Mutations in a nanobody against a Parcubacteria phosphoribosyltransferase domain

The target is a phosphoribosyltransferase domain-containing protein from the Parcubacteria group.

Target sequence: MTVKKQKYTWWQFDRDTRVIAHRIRKLGKKFDGVWGPPRGGLPLAVCLSHALHLPLRSKPTSKTLIVDDIADSGKTLKRFARSRIIATLFYHPQSIVVPNIWLRKKGTKWILFPWEKTA

Starting nanobody, numbered sequentially along the chain: QVQLVESGGGLVRTGGSLRLSCAASGSISDAVLTKWYRQAPGLQREWIATIFNDGSTYYASSVEGRFTGSRENEETVYLYLNNLEPEDTAVYYCEVRFRGTVGGYWGQGTQVTVSS

Folding the sequences together gives this model.
Amino acid sequence: MTVKKQKYTWWQFDRDTRVIAHRIRKLGKKFDGVWGPPRGGLPLAVCLSHALHLPLRSKPTSKTLIVDDIADSGKTLKRFARSRIIATLFYHPQSIVVPNIWLRKKGTKWILFPWEKTA
Amino acid sequence: QVQLVESGGGLVRTGGSLRLSCAASGSISDAVLTKWYRQAPGLQREWIATIFNDGSTYYASSVEGRFTGSRENEETVYLYLNNLEPEDTAVYYCEVRFRGTVGGYWGQGTQVTVSS
Repeated sequence: MTVKKQKYTWWQFDRDTRVIAHRIRKLGKKFDGVWGPPRGGLPLAVCLSHALHLPLRSKPTSKTLIVDDIADSGKTLKRFARSRIIATLFYHPQSIVVPNIWLRKKGTKWILFPWEKTA
Repeated sequence: QVQLVESGGGLVRTGGSLRLSCAASGSISDAVLTKWYRQAPGLQREWIATIFNDGSTYYASSVEGRFTGSRENEETVYLYLNNLEPEDTAVYYCEVRFRGTVGGYWGQGTQVTVSS
């Protein structure tokens, strides 16, 4: 059975990055930088580093904004839950971690991110 | 801490309808979503519905078109079960999730039994 797919475009990513940046500013919190788990977290981390005028960190601290493309299983993000602000583009309800900020719901379709090669 | 209680289960004939409720001991207005599951004897727990805070809903194919979830108020979420069949017999559970957490809060379940 073929898995249905949904494309996520560079245009959507650009818009979503701006929305996330706005929501982060509204929190009124100070961050020492932005970090995202490689590889999928890196595009958002780079773009938010620029948008928020924050350093892109190689390793997160207790004051670092944590970002990722999707909270899918939640395993990678688990260690940051409750102690850091986590922002993602997508949230999957099966994830054990619920981000503080997310913009889009993952349904049943596989998400094709614009920085990924198609299979 | 939020405590959840499911209610509204019972015995119903094939083709009948029930309304399940998931009631919280406190406000769930800040909840991200409520999920409904069911578990028949000897089977694994099956996801059946997700109701997001913004009112959007998603359903498993086995119940889509027959079950409808909605958020009633800051403390209660409903699941409407229509056109029930014997295969829908199960204990039904709700789970509520909040931002920045690991896992969710669960109720104890409510029994639904559908007779032929």

All structures and binding outcomes are computed predictions, not measurements.

The first candidate changes binder Thr101 to Val in CDR3, and is predicted to bind far worse than the starting design, which remains the current lead. Thr101 forms a backbone-to-backbone hydrogen bond with target Val98, whereas the variant has no reliable placement on the target. Valine could form the same bond, so that contact does not explain the loss.

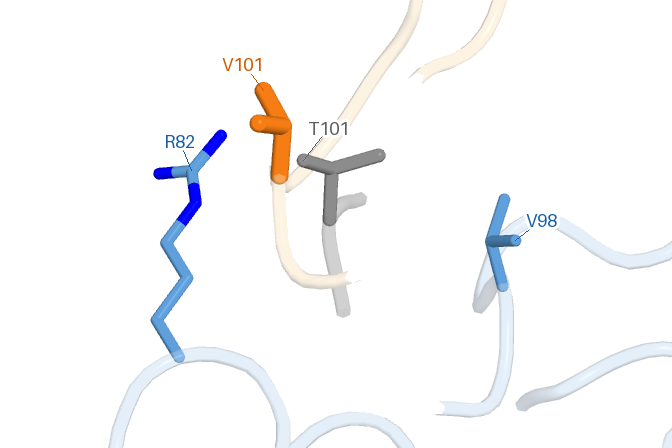
Thr101 to Val, overlaid on the earlier pose near target Arg82 and Val98, with the old side chain gray, the new one orange and target residues blue. Throughout, dashed lines are the polar contacts of just the one model drawn; some don't hold up in repeat predictions, and the text doesn't count them.

With Arg99 to Val in CDR3, the predicted grip is looser than the current lead's. Arginine both rests against target Asn100 and hydrogen-bonds to its backbone. Valine keeps only the packing, probably because its side chain has no donor to offer.

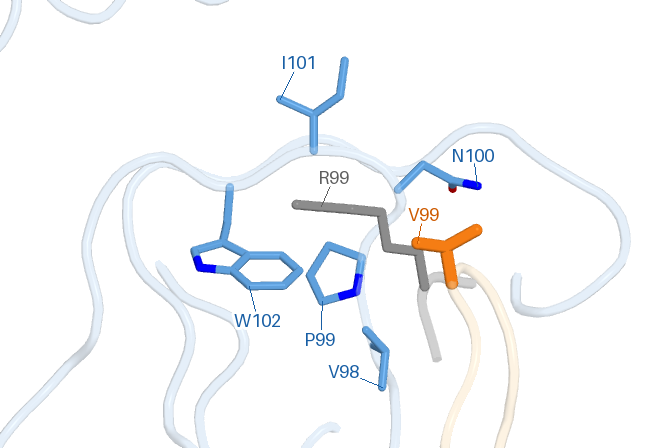
Arg99 to Val beside target Val98, Asn100 and Trp102.

Phe98 to Ile, also in CDR3, leaves predicted binding about unchanged and is not retained. Both side chains only graze target Val98, suggesting that this position contributes little directly.

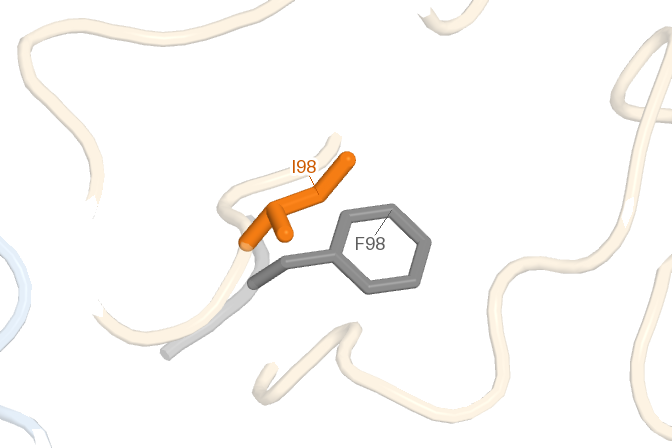
Phe98 to Ile, with no target residue near enough to draw.

A candidate carrying Arg99 to Ser and Val102 to Leu underperforms the current lead in predicted binding. Ser99 loses the hydrogen bond to target Asn100, and Leu102 trades packing against target Lys78 for a glancing contact with Ala81. Binder Lys35 and Thr50 gain hydrogen bonds, but Gly103 loses its backbone bond to target Ile96. Either mutation could be responsible.

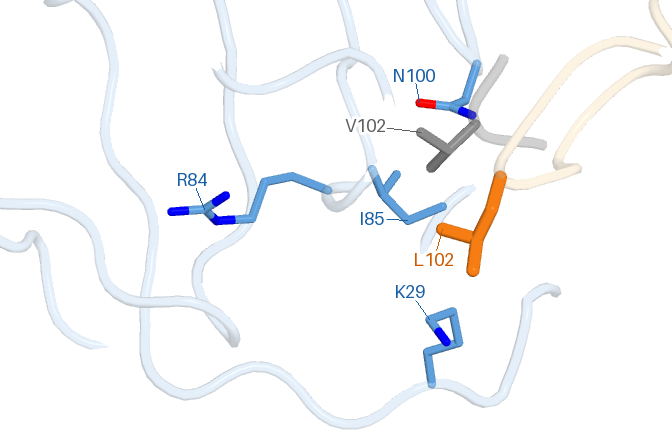
Val102 to Leu near target Lys29, Arg84, Ile85 and Asn100, with the old binder overlaid on the new pose.

With Leu33 to Met in CDR1 and Val102 to Ala in CDR3, the modelled complex appears far more stable, and this candidate becomes the current lead. Leucine packs against target Tyr91 and Pro93, whereas the longer, flexible methionine spans Tyr91, Val98 and Trp102. Ala102 only brushes target Lys78 and nearby residues. Binder Lys35 gains hydrogen bonds to target Tyr91 and the Ser95 backbone, and framework Trp47 settles against target Pro93, although binder Arg97 loses its bond to Ser95. Better filling of a hydrophobic patch is a plausible cause, but neither mutation can be credited alone.

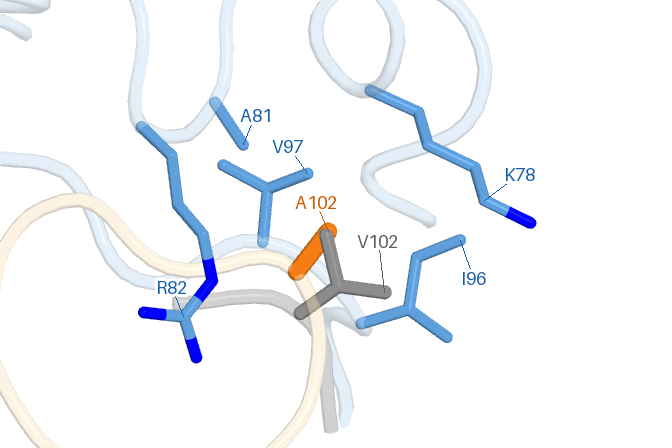
Val102 to Ala among target Lys78, Ala81, Arg82, Ile96 and Val97.

The candidate with Arg97 to Gly and Arg99 to Pro is predicted to bind far worse and is dropped. In the current lead, these CDR3 arginines hydrogen-bond to the backbone of target Ile96 and Asn100, respectively, and pack against Val98, Asn100 and Trp102. Their replacements make only faint contacts, and binder Val32 and Met33 also lose target Trp102. The long side chains may help seat the neighboring CDR1.

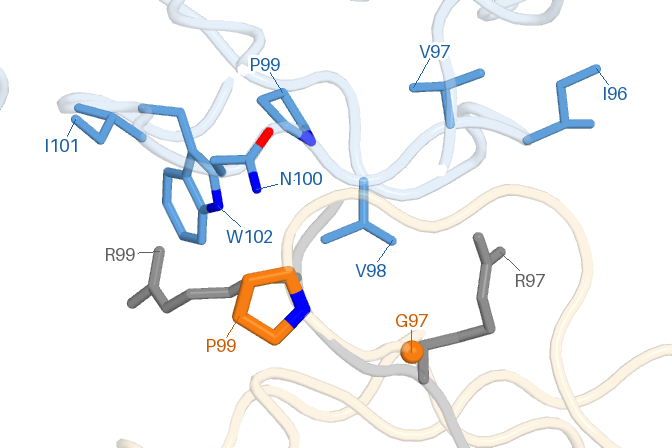
Arg97 to Gly and Arg99 to Pro along target Ile96 to Trp102.

With Lys35 to His in CDR1 and Arg97 to Trp, the computed grip is much looser. Lys35 bonds to target Tyr91 and the backbone of Pro93 and Ser95, and Arg97 to that of Ile96. The variant yields no trustworthy arrangement. Rigid rings may be unable to reach the acceptors that these flexible donors find.

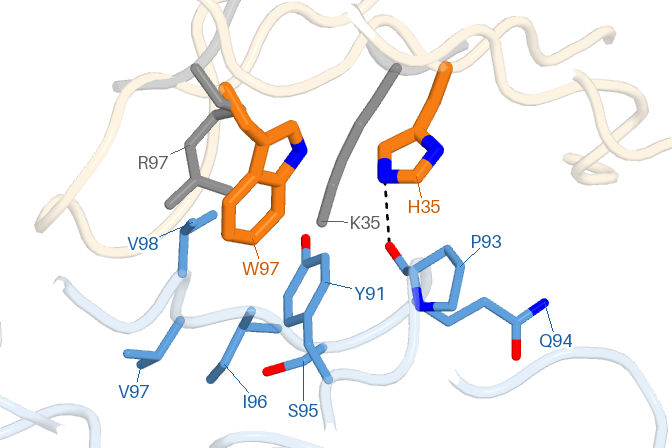
Lys35 to His and Arg97 to Trp near target Tyr91, Pro93, Ser95 and Ile96.

Met33 to Ala sharply diminishes predicted binding. Alanine keeps none of methionine's steady contacts with target Tyr91, Val98 and Trp102, and binder Lys35 loses its bond to Tyr91. This single mutation suggests that the current lead depends on a side chain long enough to fill the patch.

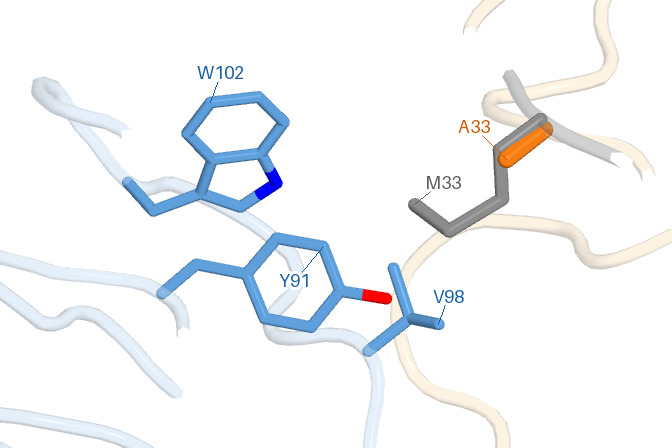
Met33 to Ala facing target Tyr91, Val98 and Trp102.

Carrying Lys35 to Ser and, in CDR2, Asp54 to Glu, the next candidate falls far below the current lead in predicted binding. Glu54 preserves the salt bridge to target Lys105, but Ser35 loses all of lysine's hydrogen bonds. Binder Met33 also loses target Val98 and Trp102. The short serine is the likelier cause, although it is not tested alone.

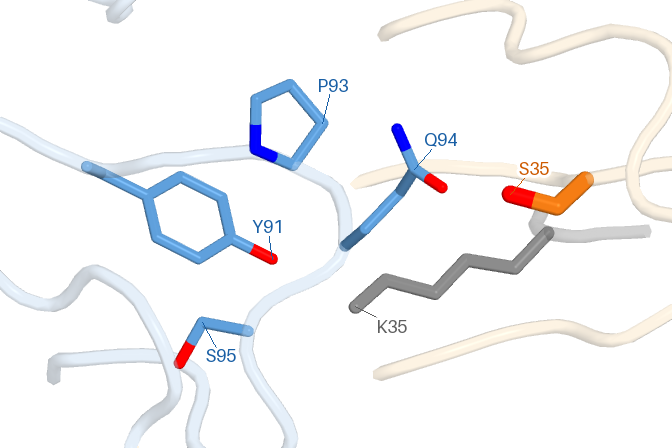
Lys35 to Ser near target Tyr91, Pro93, Gln94 and Ser95.

With Gly100 to Lys in CDR3, the modelled complex appears far less stable. The glycine backbone hydrogen-bonds to the backbone of target Arg82, Val98 and Pro99, while the variant cannot be placed with confidence. Such a close approach may leave no room for a side chain.

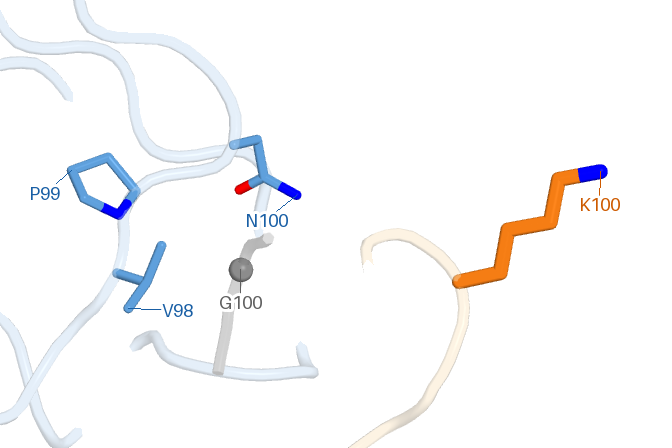
Gly100 to Lys, overlaid on the earlier pose near target Val98, Pro99 and Asn100.

The Thr57 to Val candidate is predicted to bind better and becomes the current lead. The mutation replaces a hydroxyl with a methyl group in CDR2. Neither residue touches the target consistently, so the contacts do not explain the gain.

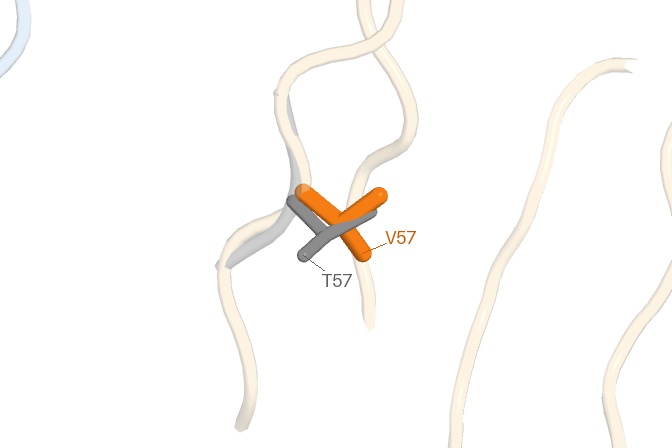
Thr57 to Val, with no target residue near enough to draw.

With Arg97 to Ile and Gly100 to Asp, the predicted grip is far looser than the current lead's. Ile97 still packs against target Val98 but loses the hydrogen bond to Ile96. The nanobody shifts, and Asp100 forms a salt bridge with target Arg23 in place of glycine's backbone bonds. Binder Tyr58 leaves target Lys105 and Gly107, and binder Arg99 loses its bond to target Asn100. The new charge pair apparently cannot compensate.

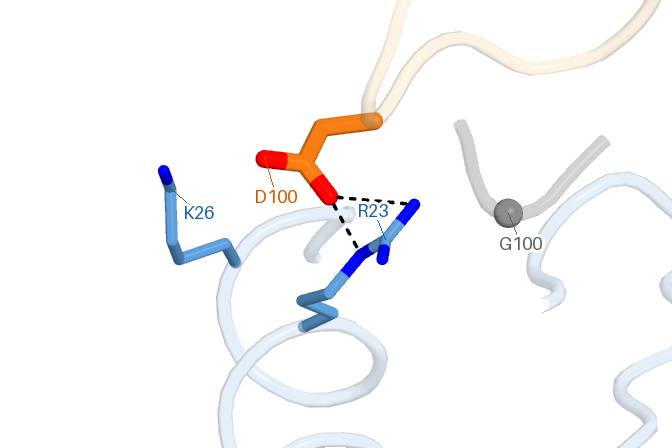
Gly100 to Asp near target Arg23 and Lys26, with the old binder overlaid on the new pose.

Val32 to Ile in CDR1, combined with Gly100 to Leu, greatly weakens predicted binding. Val32 rests against target Trp102 in the current lead, but the variant has no dependable pose. The result is consistent with crowding at binder position 100, though the larger Ile32 may contribute.

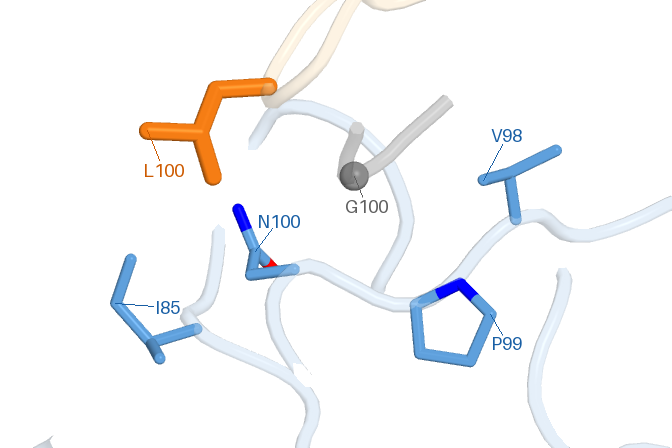
Gly100 to Leu, overlaid on the earlier pose near target Ile85, Val98, Pro99 and Asn100.

A candidate with Lys35 to Asn and Arg99 to Thr ranks far below the current lead in computed binding, and its position on the target is uncertain. Both replacements are polar but shorter. They probably cannot reach the target backbone at Pro93, Ser95 and Asn100, so polarity alone seems insufficient.

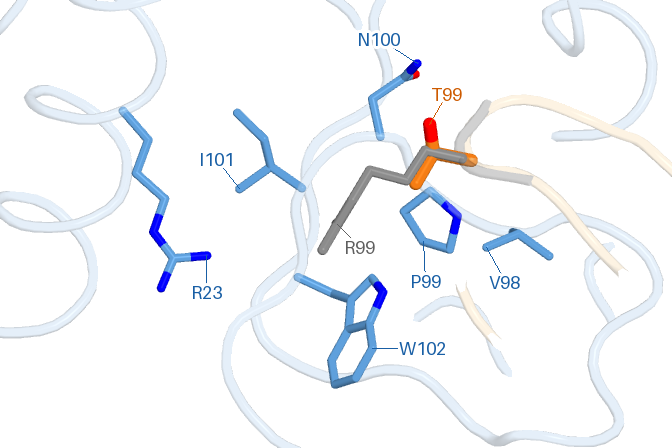
Arg99 to Thr near target Arg23, Val98, Asn100 and Trp102.

With Met33 to Ile, the modelled complex appears much less stable. Isoleucine retains target Tyr91 and Val98 but misses Trp102. Binder Lys35 loses its bond to target Tyr91, and binder Trp47 its packing against target Pro93. As with alanine, reach seems to be lacking, even though the branched isoleucine is similar to methionine in volume.

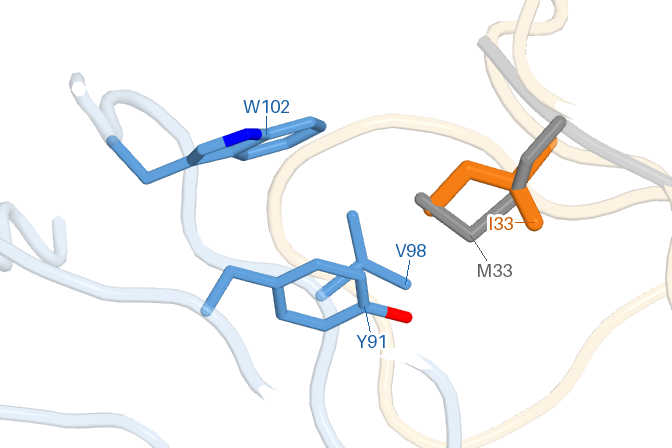
Met33 to Ile facing target Tyr91, Val98 and Trp102.

The candidate with Thr50 to Ser in CDR2 and Thr101 to Asn is predicted to bind far worse, with no convincing pose. In the current lead, Thr50 both hydrogen-bonds to and packs against target Pro93, while Thr101 rests on target Arg82 and pairs with the Val98 backbone. Threonine's combination of methyl and hydroxyl may matter at either site.

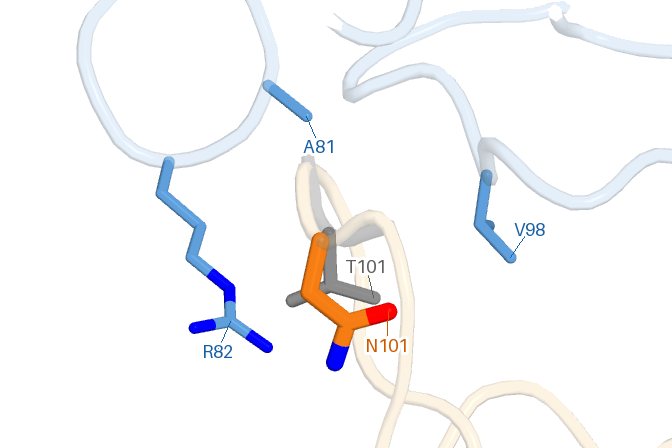
Thr101 to Asn near target Ala81, Arg82 and Val98.

With Arg97 to Tyr and Thr101 to Pro, the predicted grip is far looser, and no reliable complex emerges. Tyrosine removes the flexible donor to target Ile96. Proline lacks an amide hydrogen and constrains the loop, which may disrupt backbone pairing with target Val98. Their effects cannot be separated.

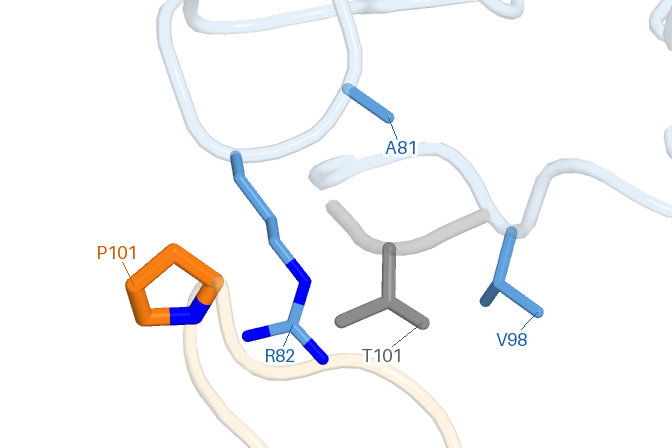
Thr101 to Pro, overlaid on the earlier pose near target Ala81, Arg82 and Val98.

The best design overall carries Leu33 to Met, Thr57 to Val and Val102 to Ala. It is predicted to bind far better than the starting nanobody, with a confidently modelled interface.

Final sequence: QVQLVESGGGLVRTGGSLRLSCAASGSISDAVMTKWYRQAPGLQREWIATIFNDGSVYYASSVEGRFTGSRENEETVYLYLNNLEPEDTAVYYCEVRFRGTAGGYWGQGTQVTVSS

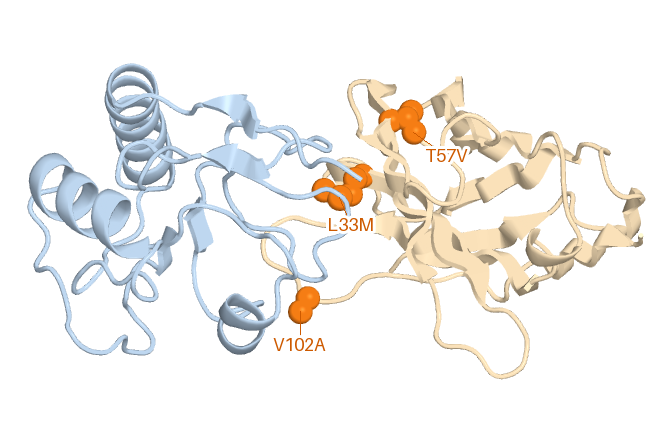
The final complex, with the target pale blue, the binder pale orange and the mutated side chains as orange spheres.

The predictions favor a binder that satisfies the exposed backbone of the target loop from Pro93 to Asn100 while covering the hydrophobic patch of Tyr91, Val98 and Trp102. On the binder, this means long, flexible donors at Lys35, Arg97 and Arg99, and an unbranched hydrophobic side chain at Met33. Gly100 and Thr101 supply close backbone pairing, and no tested replacement of either is tolerated. Binder Trp47, Thr50, Phe52 and Tyr58 surround target Pro93, and the acidic Asp54 pairs with target Lys105, though none of these is varied alone. Val57 is favored for unexplained reasons, and Ala102 only in combination with Met33. The predictions argue against shortening the donors or replacing them with rings, putting a small or branched residue at binder position 33, and adding a side chain at binder position 100.